The target is profilin from Cypriniformes.

Target sequence: MNPFPRLLEDCLINTNNVESAAIIVSKTKNITGACNYTDSPEQTQKFLDAFKHLEATRRRGLVFRDQLYVCVRADQHSIYTKREGHGLILVKTSLYLIVATYSEDMYPSICVEAVEKLGK

Starting minibinder sequence: SYEELKQKIKEKAKGASPKKQKIVKREIKQTDKSKKVTEKAIKEVKEELKKNPGSEELKLDLKITKELLIFFLRLGLGTAMAILNSAHN

Structure prediction before any mutation:
Amino acid sequence: MNPFPRLLEDCLINTNNVESAAIIVSKTKNITGACNYTDSPEQTQKFLDAFKHLEATRRRGLVFRDQLYVCVRADQHSIYTKREGHGLILVKTSLYLIVATYSEDMYPSICVEAVEKLGK
Amino acid sequence: SYEELKQKIKEKAKGASPKKQKIVKREIKQTDKSKKVTEKAIKEVKEELKKNPGSEELKLDLKITKELLIFFLRLGLGTAMAILNSAHN
């Protein structure tokens, strides 16, 4: 039994916090749970590489689905980026990568949090 | 802890506009609901693991579900705090 698609839907999508989300096992790049999210292993590797090169990520951003997202903040645990009213949040542990996307129309609180954290 | 952070947010909310206080209260309520739903999922995975104690898949599921709980709580309360901090922008 896989609880993750329902948990992502109930806790992130239905609360209007995000538009899509996925949980990816870092070692294998397998998506173990997803809601409204699909990707390729190449996209997942780009996320992992972004965590390996934080300064480059802060300066150059991150390409997601062939679009450049500007980095709002990045550290070893999380990377927040945005592009034209769309946001991409990455959270990493040693075992997992959590990916979440949002749009400004859905819930401005995530966007506001990212802006406030950029200010220190 | 979750309860300590929630209380700090509620205390900080007292200084915010009534509109912001209402939004923050809603965010905390949604986060509490996510906590309950995810804790139920943890219990269910633990019960399944008792039936199949050697299952590496269930062991991983339990670990992920526990980490997901932490993520939902941080995101929800972090969102509430971000709303409160935006009052000066």

All structures and binding effects described here are computed, not measured in a laboratory.

The first variant carries D61→N, which is predicted to benefit binding greatly. In the binder's third helix, asparagine keeps the aspartate's contact with target F4 and adds a hydrogen bond to the backbone of target M1, plausibly because an amide can donate one. The binder also shifts, bringing its R74 against target L118. The substitution is kept.

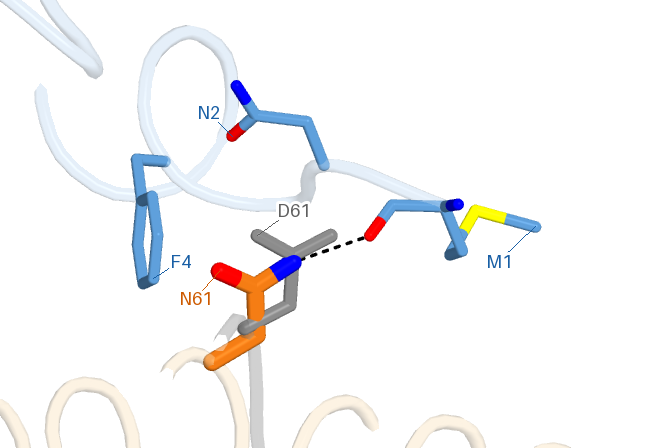
D61→N beside target M1, N2 and F4, with the old side chain gray, the new one orange and target residues blue. These views use one predicted model apiece and draw its polar contacts as dashes; a bond that most other predictions lack is treated as absent in the text.

Once I64→M and A87→P are introduced, the modelled interaction weakens sharply. In the third helix, methionine still meets target F4 and Y96 but trades I23 for T32. Binder position 87, in a loop, makes no lasting contact either way. This variant cannot separate their effects, and neither is kept.

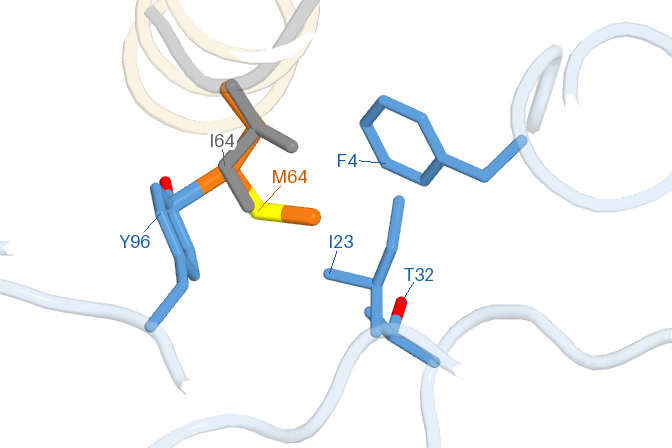
I64→M among target F4, I23, T32 and Y96.

The variant with A41→V, E67→V and R74→A is expected to bind less avidly than the best design so far. Binder V41 adds target P3, V67 stays against target Y96, and A74 leaves target L118 for I110 and C111 as the binder moves. No single cause is isolated, and all three are dropped.

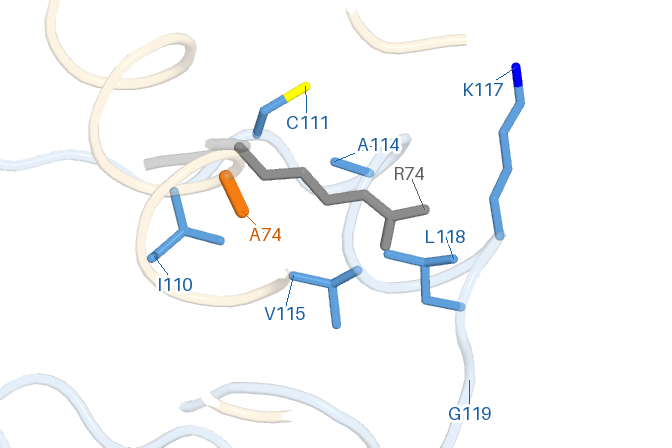
R74→A with target I110, C111, L118 and their neighbours.

On its own, I64→M renders the binder much less sticky in the prediction. Methionine retains target F4 and Y96 but again loses I23, suggesting that in this setting the flexible chain fits the hydrophobic patch less well than branched isoleucine. The D61→N design stands.

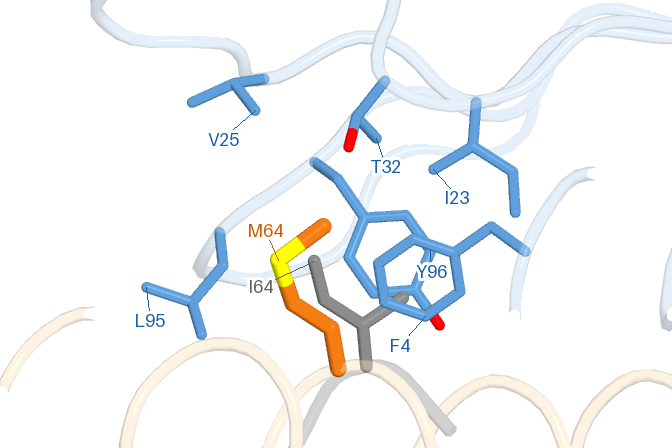
I64→M with target F4, I23, V25, T32, L95 and Y96.

The computed outcome for Q30→N with A41→W, against the best design so far, is a wash. In the binder's second helix, position 30 still touches target T15, while tryptophan extends beyond target L7 to M1, P3 and R6. Binder R74 loses its hydrogen bond to target L118, which may offset the broader packing. Neither is kept.

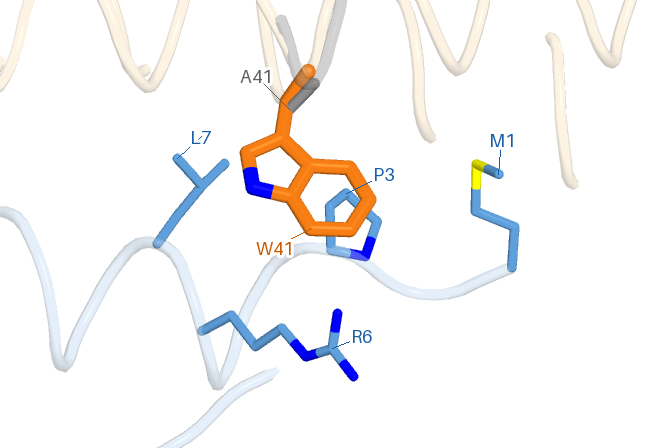
A41→W beside target M1, P3, R6 and L7.

Pairing I64→M with F71→D is predicted to benefit binding. Methionine now lies against target F4, I23, V25, L95 and Y96. Further along the helix, aspartate replaces the ring's hydrophobic contacts with hydrogen bonds to target H77 and Y96. Since I64→M alone fares badly, F71→D makes the difference here, perhaps by letting methionine settle differently. Both are carried forward.

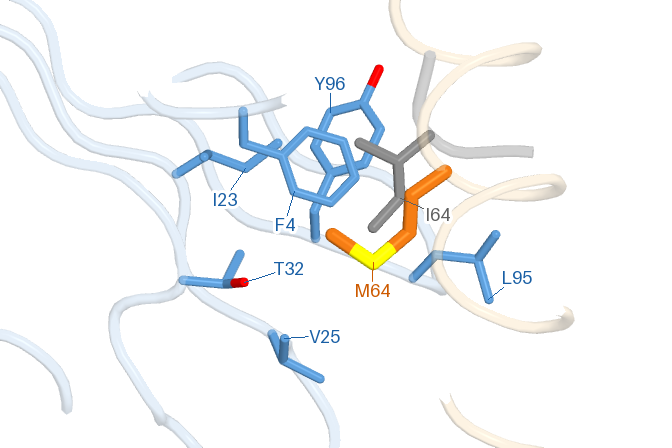
I64→M amid target F4, I23, V25, T32, L95 and Y96.

With E47→A, K63→A and D71→F introduced, the predicted interaction strengthens. The restored phenylalanine gives up the hydrogen bonds to rest on target V91 and I98, a suitably nonpolar surface. Binder position 47 stays off the interface, and 63 only grazes target L95 before and after. The credit cannot be divided, and all three enter the best design so far.

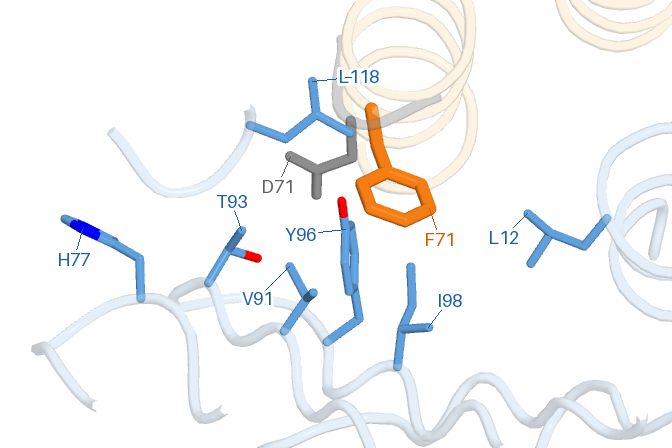
D71→F with target H77, V91, Y96, I98 and nearby residues.

A binder carrying I23→L and K36→R is expected to bind about as well as the best design so far. Both positions are in its second helix: 23 loses a marginal contact with target Y107, and 36 has no steady partner either way. Neither substitution is retained.

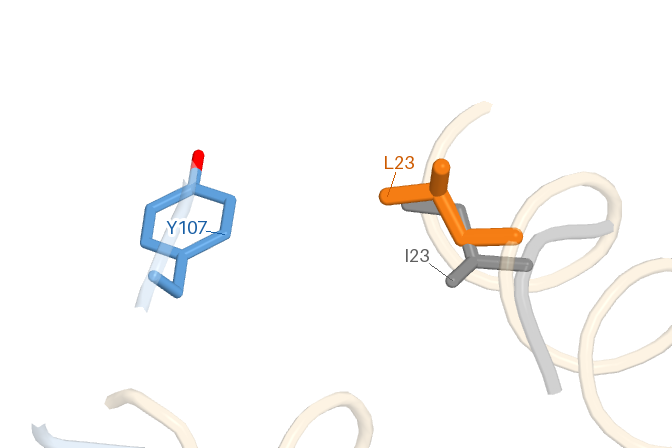
Binder I23→L with target Y107.

Together, E67→L and A82→F leave the binder far less sticky in the model, with no reliable bound arrangement. Binder E67 had hydrogen-bonded to target T93 while lying against L95 and Y96, and binder A82 had just brushed target A114. Losing the hydrogen bond or crowding in a ring could each be responsible. Both are discarded.

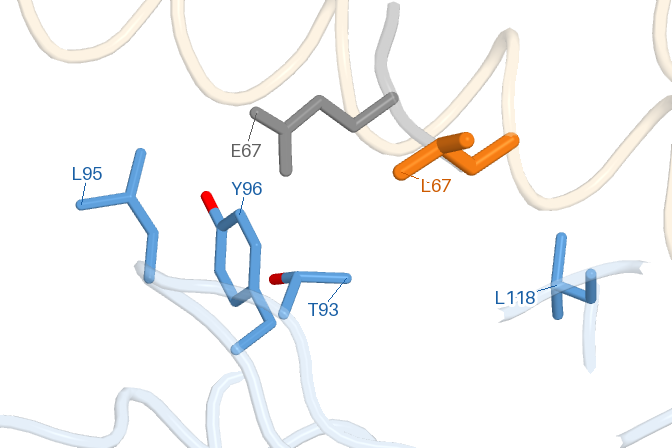
E67→L with target T93, L95, Y96 and L118.

For E27→H with T65→L, the predicted result is a loss. Histidine only skims target T15. Leucine presses more fully on target P3 and F4 than threonine does, but binder N61 loses its hydrogen bond, and binder A41 and V45 leave target L7 and P3. The added bulk may displace its neighbours. Neither is kept.

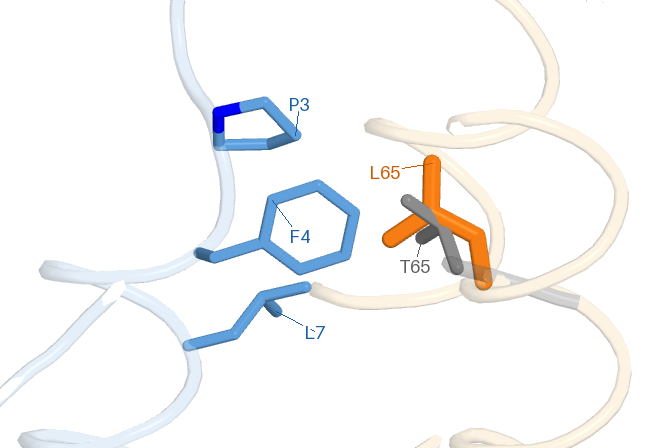
T65→L beside target P3, F4 and L7.

For computed binding, N85→G with S86→L is inconsequential. Both lie where the binder's third helix ends, without steady target contacts beforehand, and leucine gains only a glancing touch on target K117. The best design so far is unchanged.

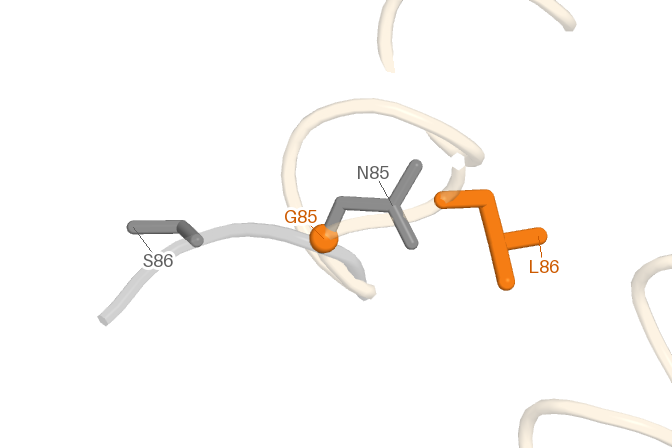
S86→L and N85→G, with the old binder laid onto the new pose and no target residue near enough to draw.

Once S34→I and A63→I are made, the modelled interaction weakens greatly. In the second helix, I34 adds target T15 to the serine's contact with C11, while binder position 63 loses its faint touch on target L95. The binder shifts and its L60 and M64 leave target V25, so extra bulk may be unseating it. Both are dropped.

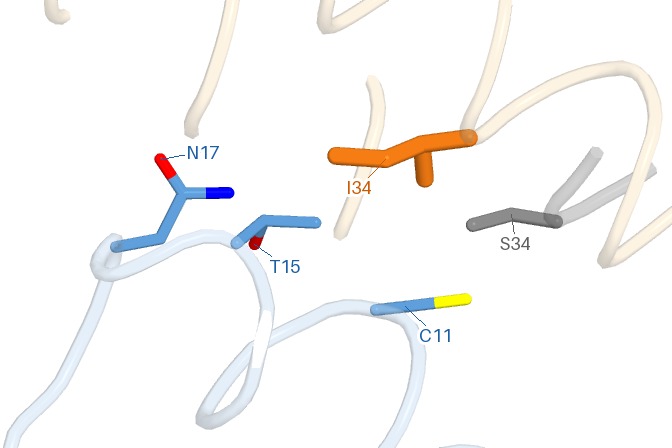
S34→I beside target C11, T15 and N17.

The N61→L variant is predicted to bind far less avidly than the best design so far. Leucine touches target M1, P3 and F4, but its side chain cannot hydrogen-bond to the M1 backbone, and binder M64 loses target I23. Nonpolar contact appears a poor replacement for that bond, so asparagine stays.

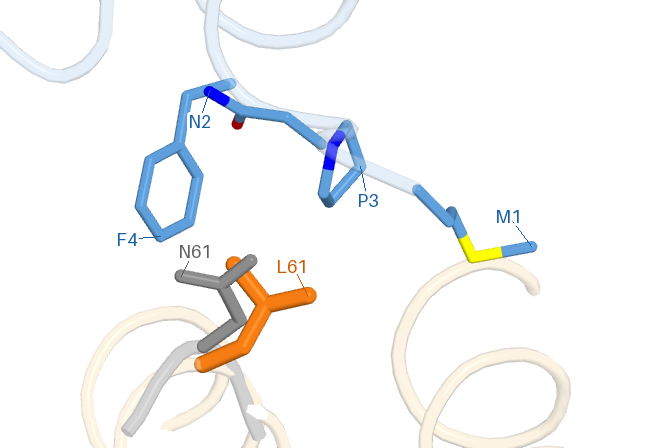
N61→L beside target M1, N2, P3 and F4.

Combining N61→E with F72→I makes the binder much less sticky in the prediction. Glutamate, like the original aspartate, contacts target F4 without bonding to the M1 backbone. Isoleucine keeps target C11 and L12 but lacks the ring's contact with L7, and the binder moves. Either substitution could contribute, and neither is kept.

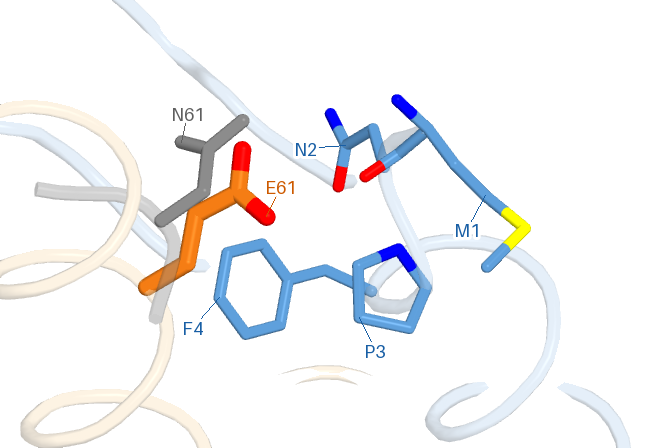
N61→E beside target M1, N2, P3 and F4.

Set against the best design so far, K19→I comes out even in predicted binding. This second-helix position has no steady target contact with either side chain. Contacts appear elsewhere, including binder T79 with target I110, but bring no evident advantage. Lysine stays.

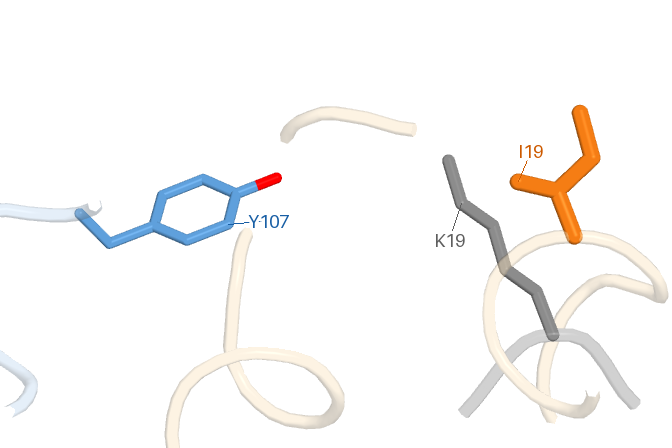
K19→I with target Y107.

The combination of E48→K, L60→Q and T79→S is predicted to be very harmful to binding. Binder position 48 nearly loses target M1, polar Q60 gives up leucine's contact with target V25, and binder position 79 remains peripheral. The binder shifts and its N61 hydrogen bond disappears, suggesting a wider disruption. None is retained.

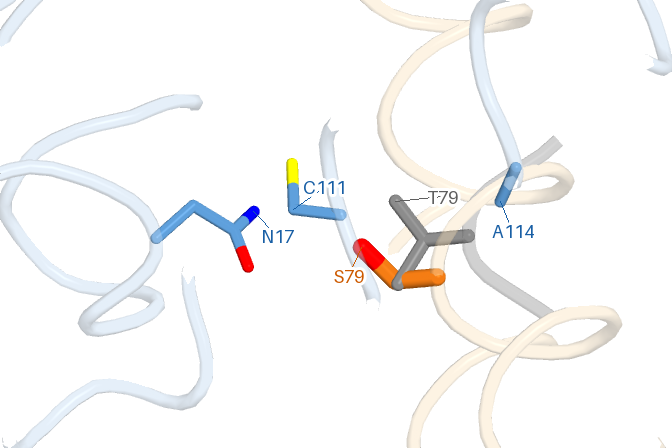
T79→S with target N17, C111 and A114.

With L68→F in the third helix, the computed interaction weakens sharply. Leucine sits against target F4, L7 and I23; the ring keeps the latter two and adds L8 and I98, but loses F4. Binder N61 also leaves target F4, so the ring may be too large to preserve the surrounding fit. Leucine stays.

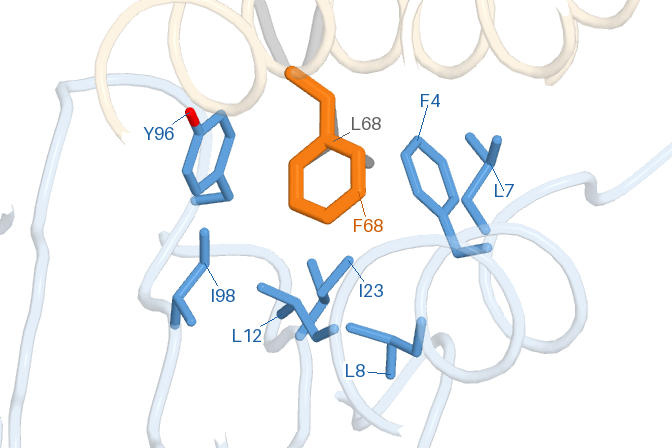
L68→F among target F4, L7, L8, I23, I98 and nearby residues.

The variant with F71→A, F72→V and A82→I is expected to bind far less avidly, and it cannot be placed on the target with confidence. It removes the rings that cover target V91 and I98 and target L7, C11 and L12, while adding bulk near target A114. Lost hydrophobic packing is a plausible but unisolated cause. All three are discarded.

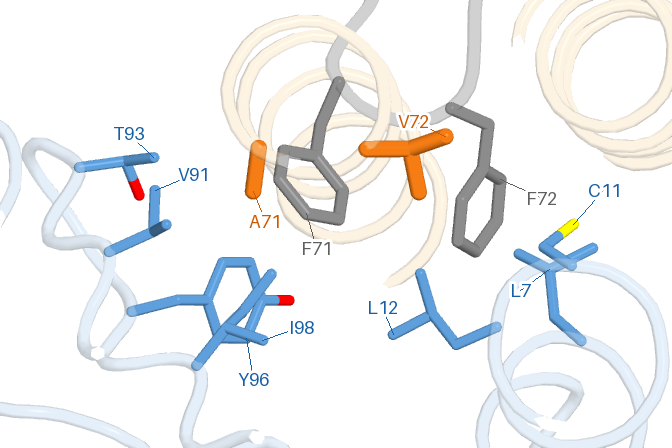
F71→A and F72→V with target L7, C11, L12, V91, T93, Y96 and I98.

The best design overall is the seventh variant, which differs from the start by E47→A, D61→N, K63→A and I64→M and is predicted to bind far better.

Final sequence: SYEELKQKIKEKAKGASPKKQKIVKREIKQTDKSKKVTEKAIKEVKAELKKNPGSEELKLNLAMTKELLIFFLRLGLGTAMAILNSAHN

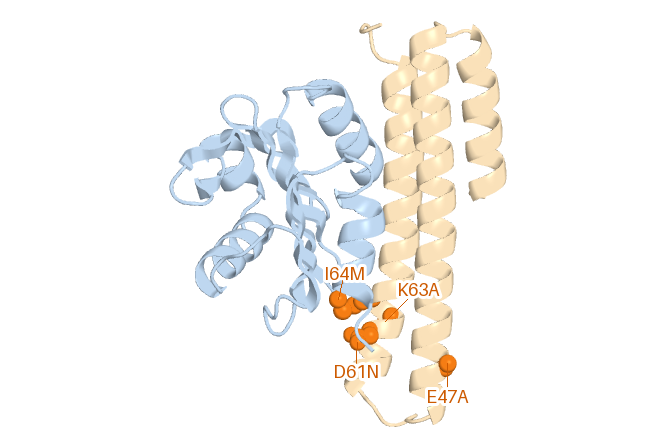
The final complex, with the target pale blue, the binder pale orange and side chains that differ from the start as orange spheres.

The predictions favor a hydrophobic face on the binder's third helix, supported by specific polar contacts. At binder position 61 they favor asparagine, which bonds to the target's M1 backbone, over aspartate or leucine. At 68 they favor leucine over phenylalanine against target F4, L7 and I23. The best design also keeps L60 on target V25, E67 bonded to target T93, F71 on target V91 and I98, and F72 on target L7, C11 and L12. These four are changed only in combinations, and 71 also accommodates a hydrogen-bonding aspartate. From the second helix, small S34, T38 and A41 line target C11 and L7, and binder E44 forms a salt bridge with target R6.

Binder position 64 appears to want a hydrophobic side chain that reaches target I23 as well as F4 and Y96. Methionine's predicted value depends on context: the final design differs from the poorly performing I64→M variant only by E47→A and K63→A, whose own contacts do not explain the gap.

The predictions give little reason to alter remote positions one at a time or to add bulk simply for more contact. They argue for avoiding substitutions that cost the hydrogen bond to target M1 or pull the binder away from target F4, I23 and V25.